Engineer: What is the starting design, and how does it sit?

The target, an Actinomycetes DUF4357 domain-containing protein: MTARTRGASIRIFLIDGTPQGLRLIERIGWTGCCLSFSRADYDRARQRAELKRSGVYVLVGADPDGVRPTRVYVGEGEEVRVRIDSHIREKDFWSSGFVLSTKDDSLNKAHIRYLEARLIAMARTARTAALDNGTNPDALGRLSEPETADMEAYLDEALILLPLLGVTAFEIYDEPEASAVMPVTKDDQAQIAGKRYLLRTQLTEAEGYSDARGFAVLAGALARKETKVMHPGYRRIREELVAEGVLADENDLQYRLSRTFIFDSPSSAASVLSGGSKNGRTEWRDERGRTIKDNEEATAASPA

The starting minibinder: SLYDAALAYRQAVAEFEELLREHPDPDDDLSVVVAATDADGNTYVVVAERRPGDAPVNVDIHLVQ

Analyst: The binder's third strand pairs with the target's strand through backbone hydrogen bonds to target Ile10, Ile12 and Leu14. Its first helix lies against target Ile12, Leu14, Pro19 and Ile160. These structures, like every binding change that follows, are computed rather than measured.

Engineer: What does arginine in place of Tyr3 do? That binder tyrosine, in the first helix, rests against target Pro176.

Analyst: It is expected to enhance affinity and is carried forward. The arginine only grazes target Tyr173, so contacts don't explain the gain.

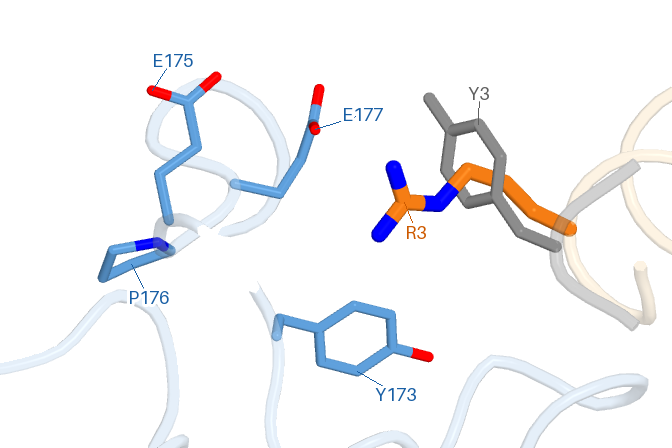
Arginine in place of Tyr3 near target Tyr173 and Pro176, with the old side chain gray, the new one orange and target residues blue. Dashes in these pictures mark polar contacts in a single prediction; only those that persist from model to model count as bonds in the text.

Engineer: Next come glutamine in place of Leu20, arginine in place of Glu22, glutamate in place of Asp54 and arginine in place of Val64. Only Leu20, in the first helix, has a lasting contact, with target Thr18.

Analyst: The calculation strongly disfavors this set. Gln20 just brushes target Gly17, and the binder moves, losing its Phe16 contact with target Leu14 and its Glu17 hydrogen bond to target Gln20. No single mutation can be blamed.

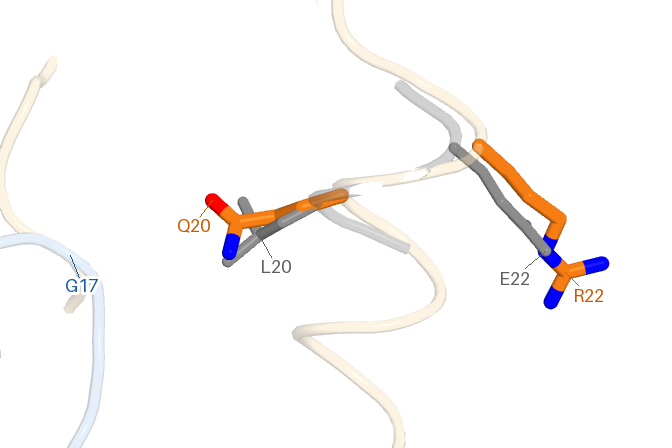
Glutamine in place of Leu20 and arginine in place of Glu22 near target Gly17, with the old binder overlaid.

Engineer: What about methionine in place of Ala5, valine in place of Ala55, isoleucine in place of Leu63 and arginine in place of Gln65? Helical Ala5 skims target Leu164, strand residue Leu63 skims target Thr5 and Ala8, and terminal Gln65 skims target Arg4. Loop residue Ala55 touches nothing consistently.

Analyst: This is expected to be a much stronger binder, and all four mutations stay. Met5 reaches target Ile10 and Leu164, while Ile63 makes a backbone hydrogen bond to target Ser9. The binder resettles with its Ile61 against target Ile10 and Ile12. Fuller hydrophobic packing and longer strand pairing probably help, though the credit is shared.

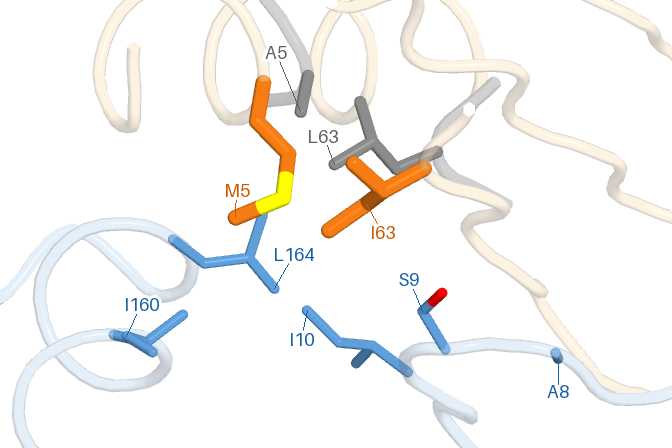
Methionine in place of Ala5 and isoleucine in place of Leu63, with target Ser9, Ile10 and Leu164.

Engineer: Now take tryptophan in place of Arg3, valine in place of Ala6, tyrosine in place of Phe16 and glutamine in place of Pro56. On the helix, Arg3 grazes target Glu175, Ala6 meets target Leu164, and Phe16 covers target Leu14 and Pro19. Loop residue Pro56 meets target Phe13.

Analyst: Predicted affinity is essentially unchanged, so these aren't kept. Trp3 spreads over target Thr168, Tyr173, Glu175 and Pro176, and Val6 adds target Pro163. But Tyr16 only skims target Gly17, and binder Tyr9 loses its hydrogen bond to target Arg23. Gains and losses may cancel.

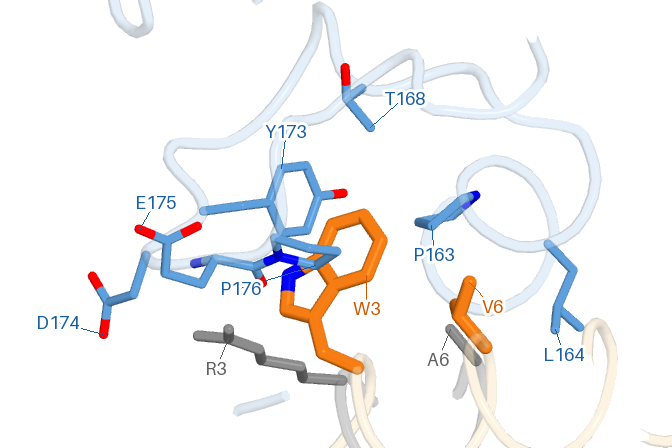
Tryptophan in place of Arg3 and valine in place of Ala6, with target Pro163, Leu164, Tyr173 and Pro176.

Engineer: And arginine in place of Val64 alone? That third-strand valine has no regular target partner.

Analyst: It is expected to reduce affinity sharply. Arginine finds no partner either, yet the binder shifts and its Phe16 leaves target Leu14. Valine favors strands, so it may support the binder's own sheet.

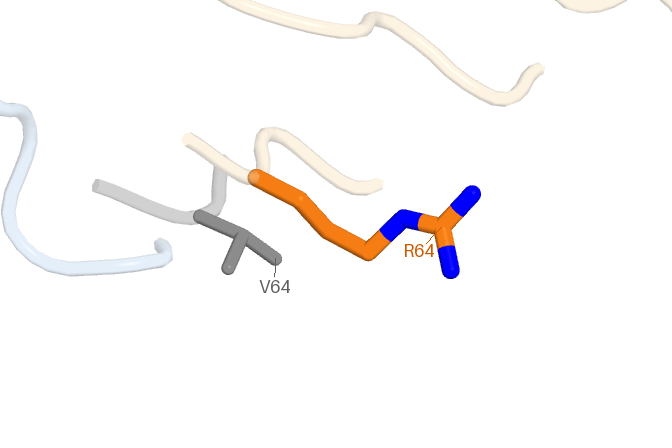
Arginine in place of Val64, with no target residue close enough to draw.

Engineer: How about glycine in place of Val45, a second-strand residue also outside the interface?

Analyst: A much weaker binder is expected. Binder Phe16, Leu20 and Ile61 lose target Pro19, Thr18 and Ile12, respectively. Glycine is flexible and lacks a side chain, so it may loosen the fold that positions them.

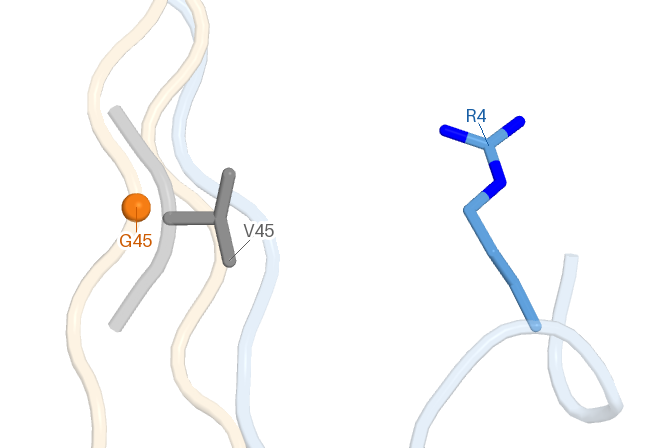
Glycine in place of Val45, with target Arg4.

Engineer: The next trial has tyrosine in place of Leu2, glutamate in place of Ala6, leucine in place of Phe16 and tryptophan in place of His62. Helical Leu2 touches target Ile160, Ala6 and Phe16 sit as before, and strand residue His62 meets target Thr5 and Ala8.

Analyst: The calculation disfavors it. Tyr2 keeps target Ile160, and Trp62 meets target Gly7 and Ala8. Glu6 trades target Leu164 for Pro163, Leu16 keeps only target Pro19, and binder Tyr9 loses its hydrogen bond. Charge beside a hydrophobic patch and thinner coverage are plausible costs.

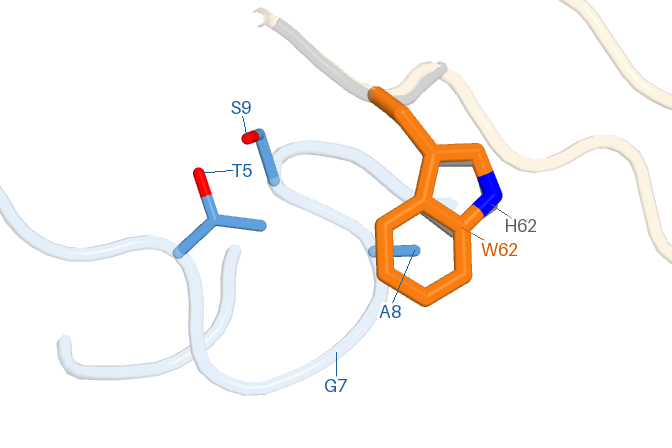
Tryptophan in place of His62 near target Gly7 and Ala8, with the old binder overlaid.

Engineer: What of threonine in place of Val45, back at that noncontacting strand position?

Analyst: This too is strongly disfavored by the calculation. Binder His62 gains a hydrogen bond to target Ser9, but binder Phe16 and Leu20 lose their partners. Threonine has valine's shape with a polar hydroxyl, suggesting the fold needs hydrophobic character here.

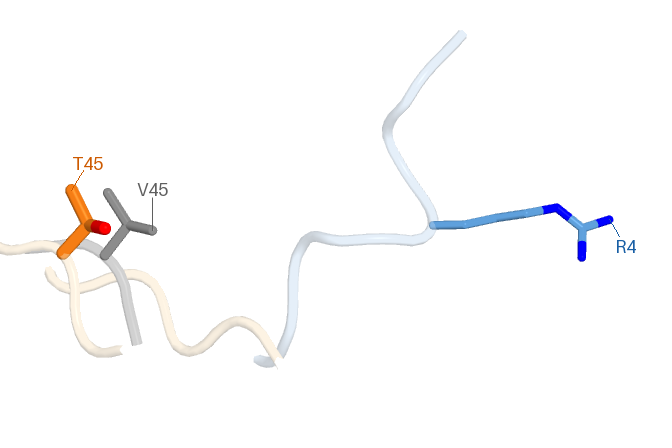
Threonine in place of Val45, with target Arg4.

Engineer: Consider alanine in place of Leu2, lysine in place of Arg3, isoleucine in place of Leu20 and aspartate in place of Asn58. The helix residues reach target Ile160, Glu175 (lightly) and Thr18, respectively, and strand residue Asn58 lies against target Arg11.

Analyst: Together they are expected to reduce affinity greatly. Asp58 forms a salt bridge with target Arg11, but Ala2 loses contact, Ile20 only grazes target Gly17, and binder Phe16 leaves both partners. The new charge pair apparently cannot offset the lost packing.

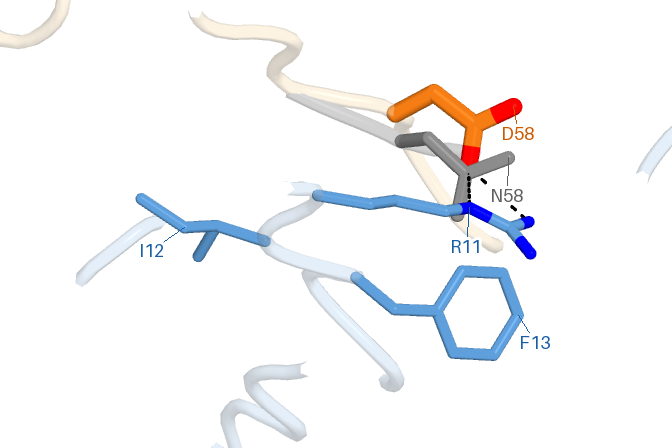
Aspartate in place of Asn58, with target Arg11, Ile12 and Phe13.

Engineer: What happens with alanine in place of Phe16, the helix ring over target Leu14 and Pro19?

Analyst: The calculation heavily disfavors it and yields no reliable placement for the binder. A methyl group presumably cannot cover the hydrophobic surface that the ring does.

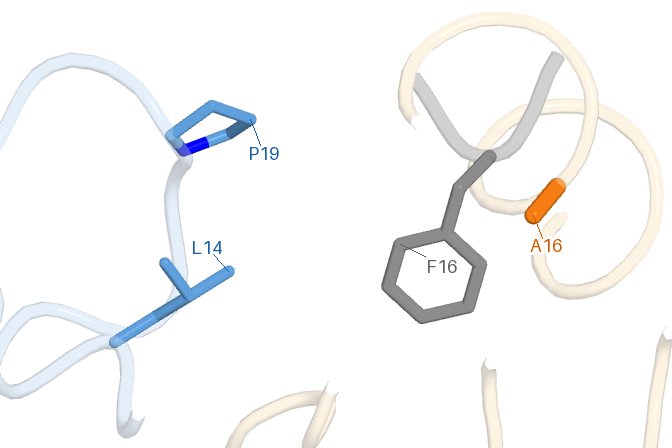
Alanine in place of Phe16, with target Leu14 and Pro19.

Engineer: And tryptophan in place of Val13, which meets target Pro19 from the same helix?

Analyst: Expect a far weaker binder. Trp13 reaches target Ile12 and Leu14, but binder Met5 loses target Ile10, Tyr9 its hydrogen bond, and Phe16 target Leu14. The bulky ring probably pushes the helix out of position.

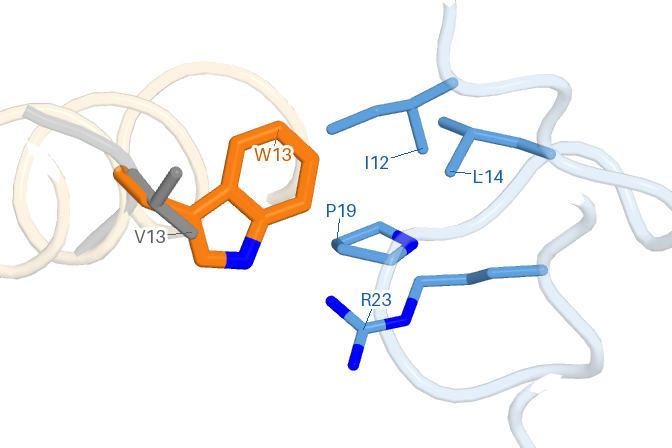
Tryptophan in place of Val13 among target Ile12, Leu14 and Pro19, with the old binder overlaid.

Engineer: How does glutamine in place of Met5 fare? That helical methionine contacts target Ile10 and Leu164.

Analyst: It is expected to reduce affinity severely, and the binding arrangement becomes uncertain. Glutamine is similar in length, so the likely problem is a polar amide against hydrophobic partners.

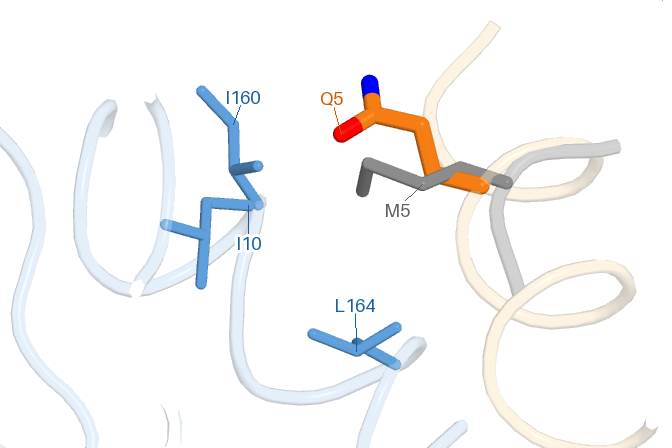
Glutamine in place of Met5, overlaid on the earlier pose, with target Ile10, Ile160 and Leu164.

Engineer: Another trial combines methionine in place of Arg3, tryptophan in place of Tyr9, serine in place of Phe16 and methionine in place of Val57. Arg3 and Phe16 sit as before. Helical Tyr9 touches target Ile12 and Leu164 and hydrogen-bonds to target Arg23, while strand residue Val57 pairs with target Leu14.

Analyst: The combination is strongly disfavored by the calculation, with no trustworthy complex to inspect. Losing the Phe16 ring could suffice, judging from alanine, but the effects can't be separated.

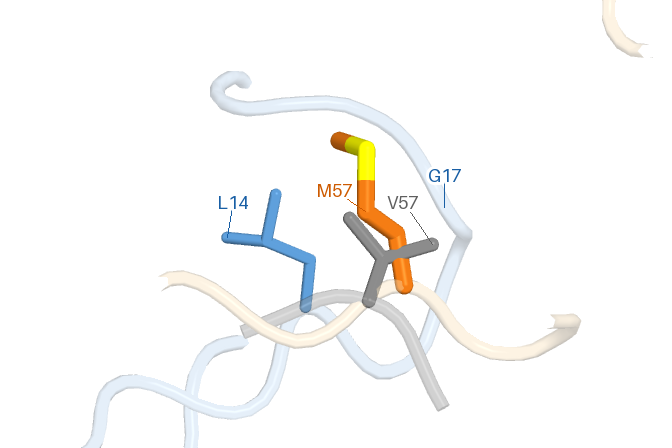
Methionine in place of Val57, with target Leu14 and Gly17.

Engineer: What about phenylalanine in place of Tyr9, removing just the hydroxyl that bonds to target Arg23?

Analyst: It is expected to be a much weaker binder, and its placement is unclear. The hydroxyl seems important, although the trial containing Trp3 lost that bond without an overall penalty, so the bond may not be the whole explanation.

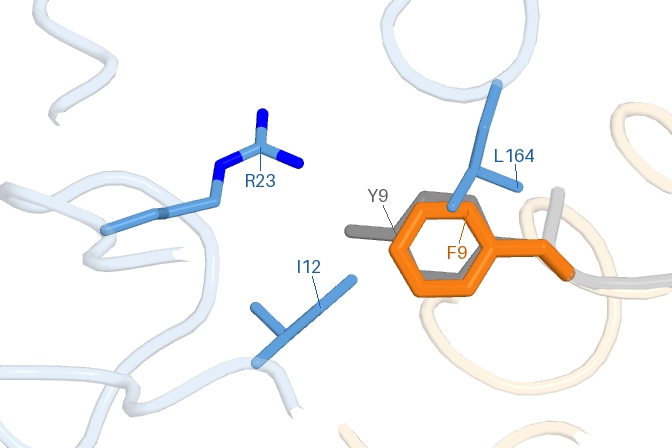
Phenylalanine in place of Tyr9, with target Ile12, Arg23 and Leu164.

Engineer: And isoleucine in place of Leu2, at the helix's start against target Ile160?

Analyst: The calculation has no real preference, so leucine stays. Isoleucine meets target Pro163 instead, apparently exchanging one hydrophobic contact for another.

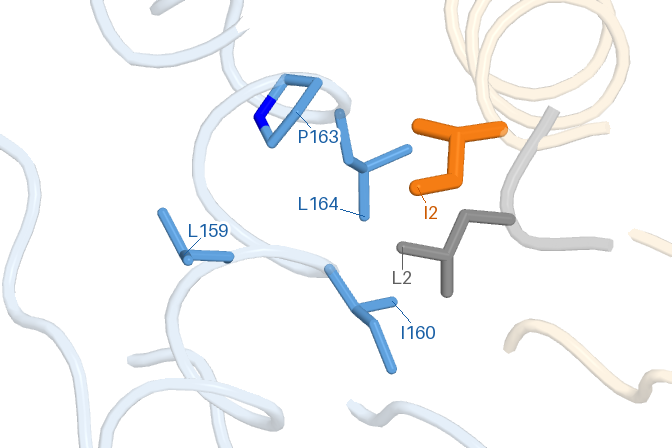
Isoleucine in place of Leu2, with target Ile160 and Pro163.

Engineer: What does asparagine in place of Leu20 do, where the helix leans on target Thr18?

Analyst: Predicted affinity falls steeply from the best design so far. Asn20 finds no lasting partner, binder Phe16 loses both of its own, and binder Ile61 leaves target Ile10. Since glutamine and isoleucine also appear in disfavored sets, leucine's shape as well as its hydrophobicity may matter.

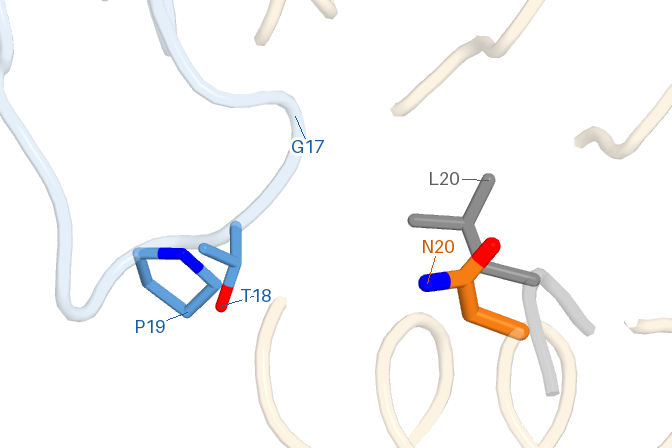
Asparagine in place of Leu20, with target Gly17, Thr18 and Pro19.

Engineer: Which design is best overall?

Analyst: The one carrying Arg3, Met5, Val55, Ile63 and Arg65. It has a confidently modelled interface and is expected to bind much more strongly than the start.

Its sequence is: SLRDMALAYRQAVAEFEELLREHPDPDDDLSVVVAATDADGNTYVVVAERRPGDVPVNVDIHIVR

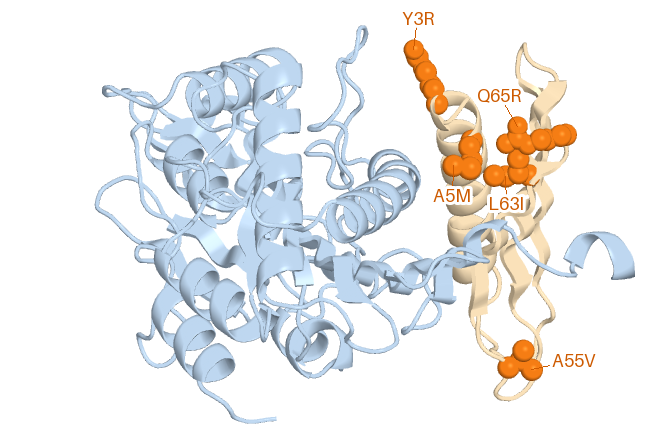
The whole final complex, target pale blue and binder pale orange, with side chains that differ from the start as orange spheres.

Engineer: So what does this target want from a binder?

Analyst: The predictions favor a strand, binder Val57 to Ile63, paired with target Ser9 to Leu14, with binder Asp60 forming a salt bridge to target Arg11. Beside it they favor a helix with hydrophobic Met5 against target Ile10 and Leu164, Tyr9 offering its hydroxyl to target Arg23, compact Val13 at target Pro19, aromatic Phe16 over target Leu14 and Pro19, and Leu20 at target Thr18. Binder positions 2 and 3 look more tolerant.

They disfavor polar replacements at binder positions 5 and 20, great bulk at 13 and a small side chain at 16. They also favor keeping binder Val45 and Val64, which probably support the fold. Added contacts bring no predicted benefit in these trials when the existing helix packing is displaced.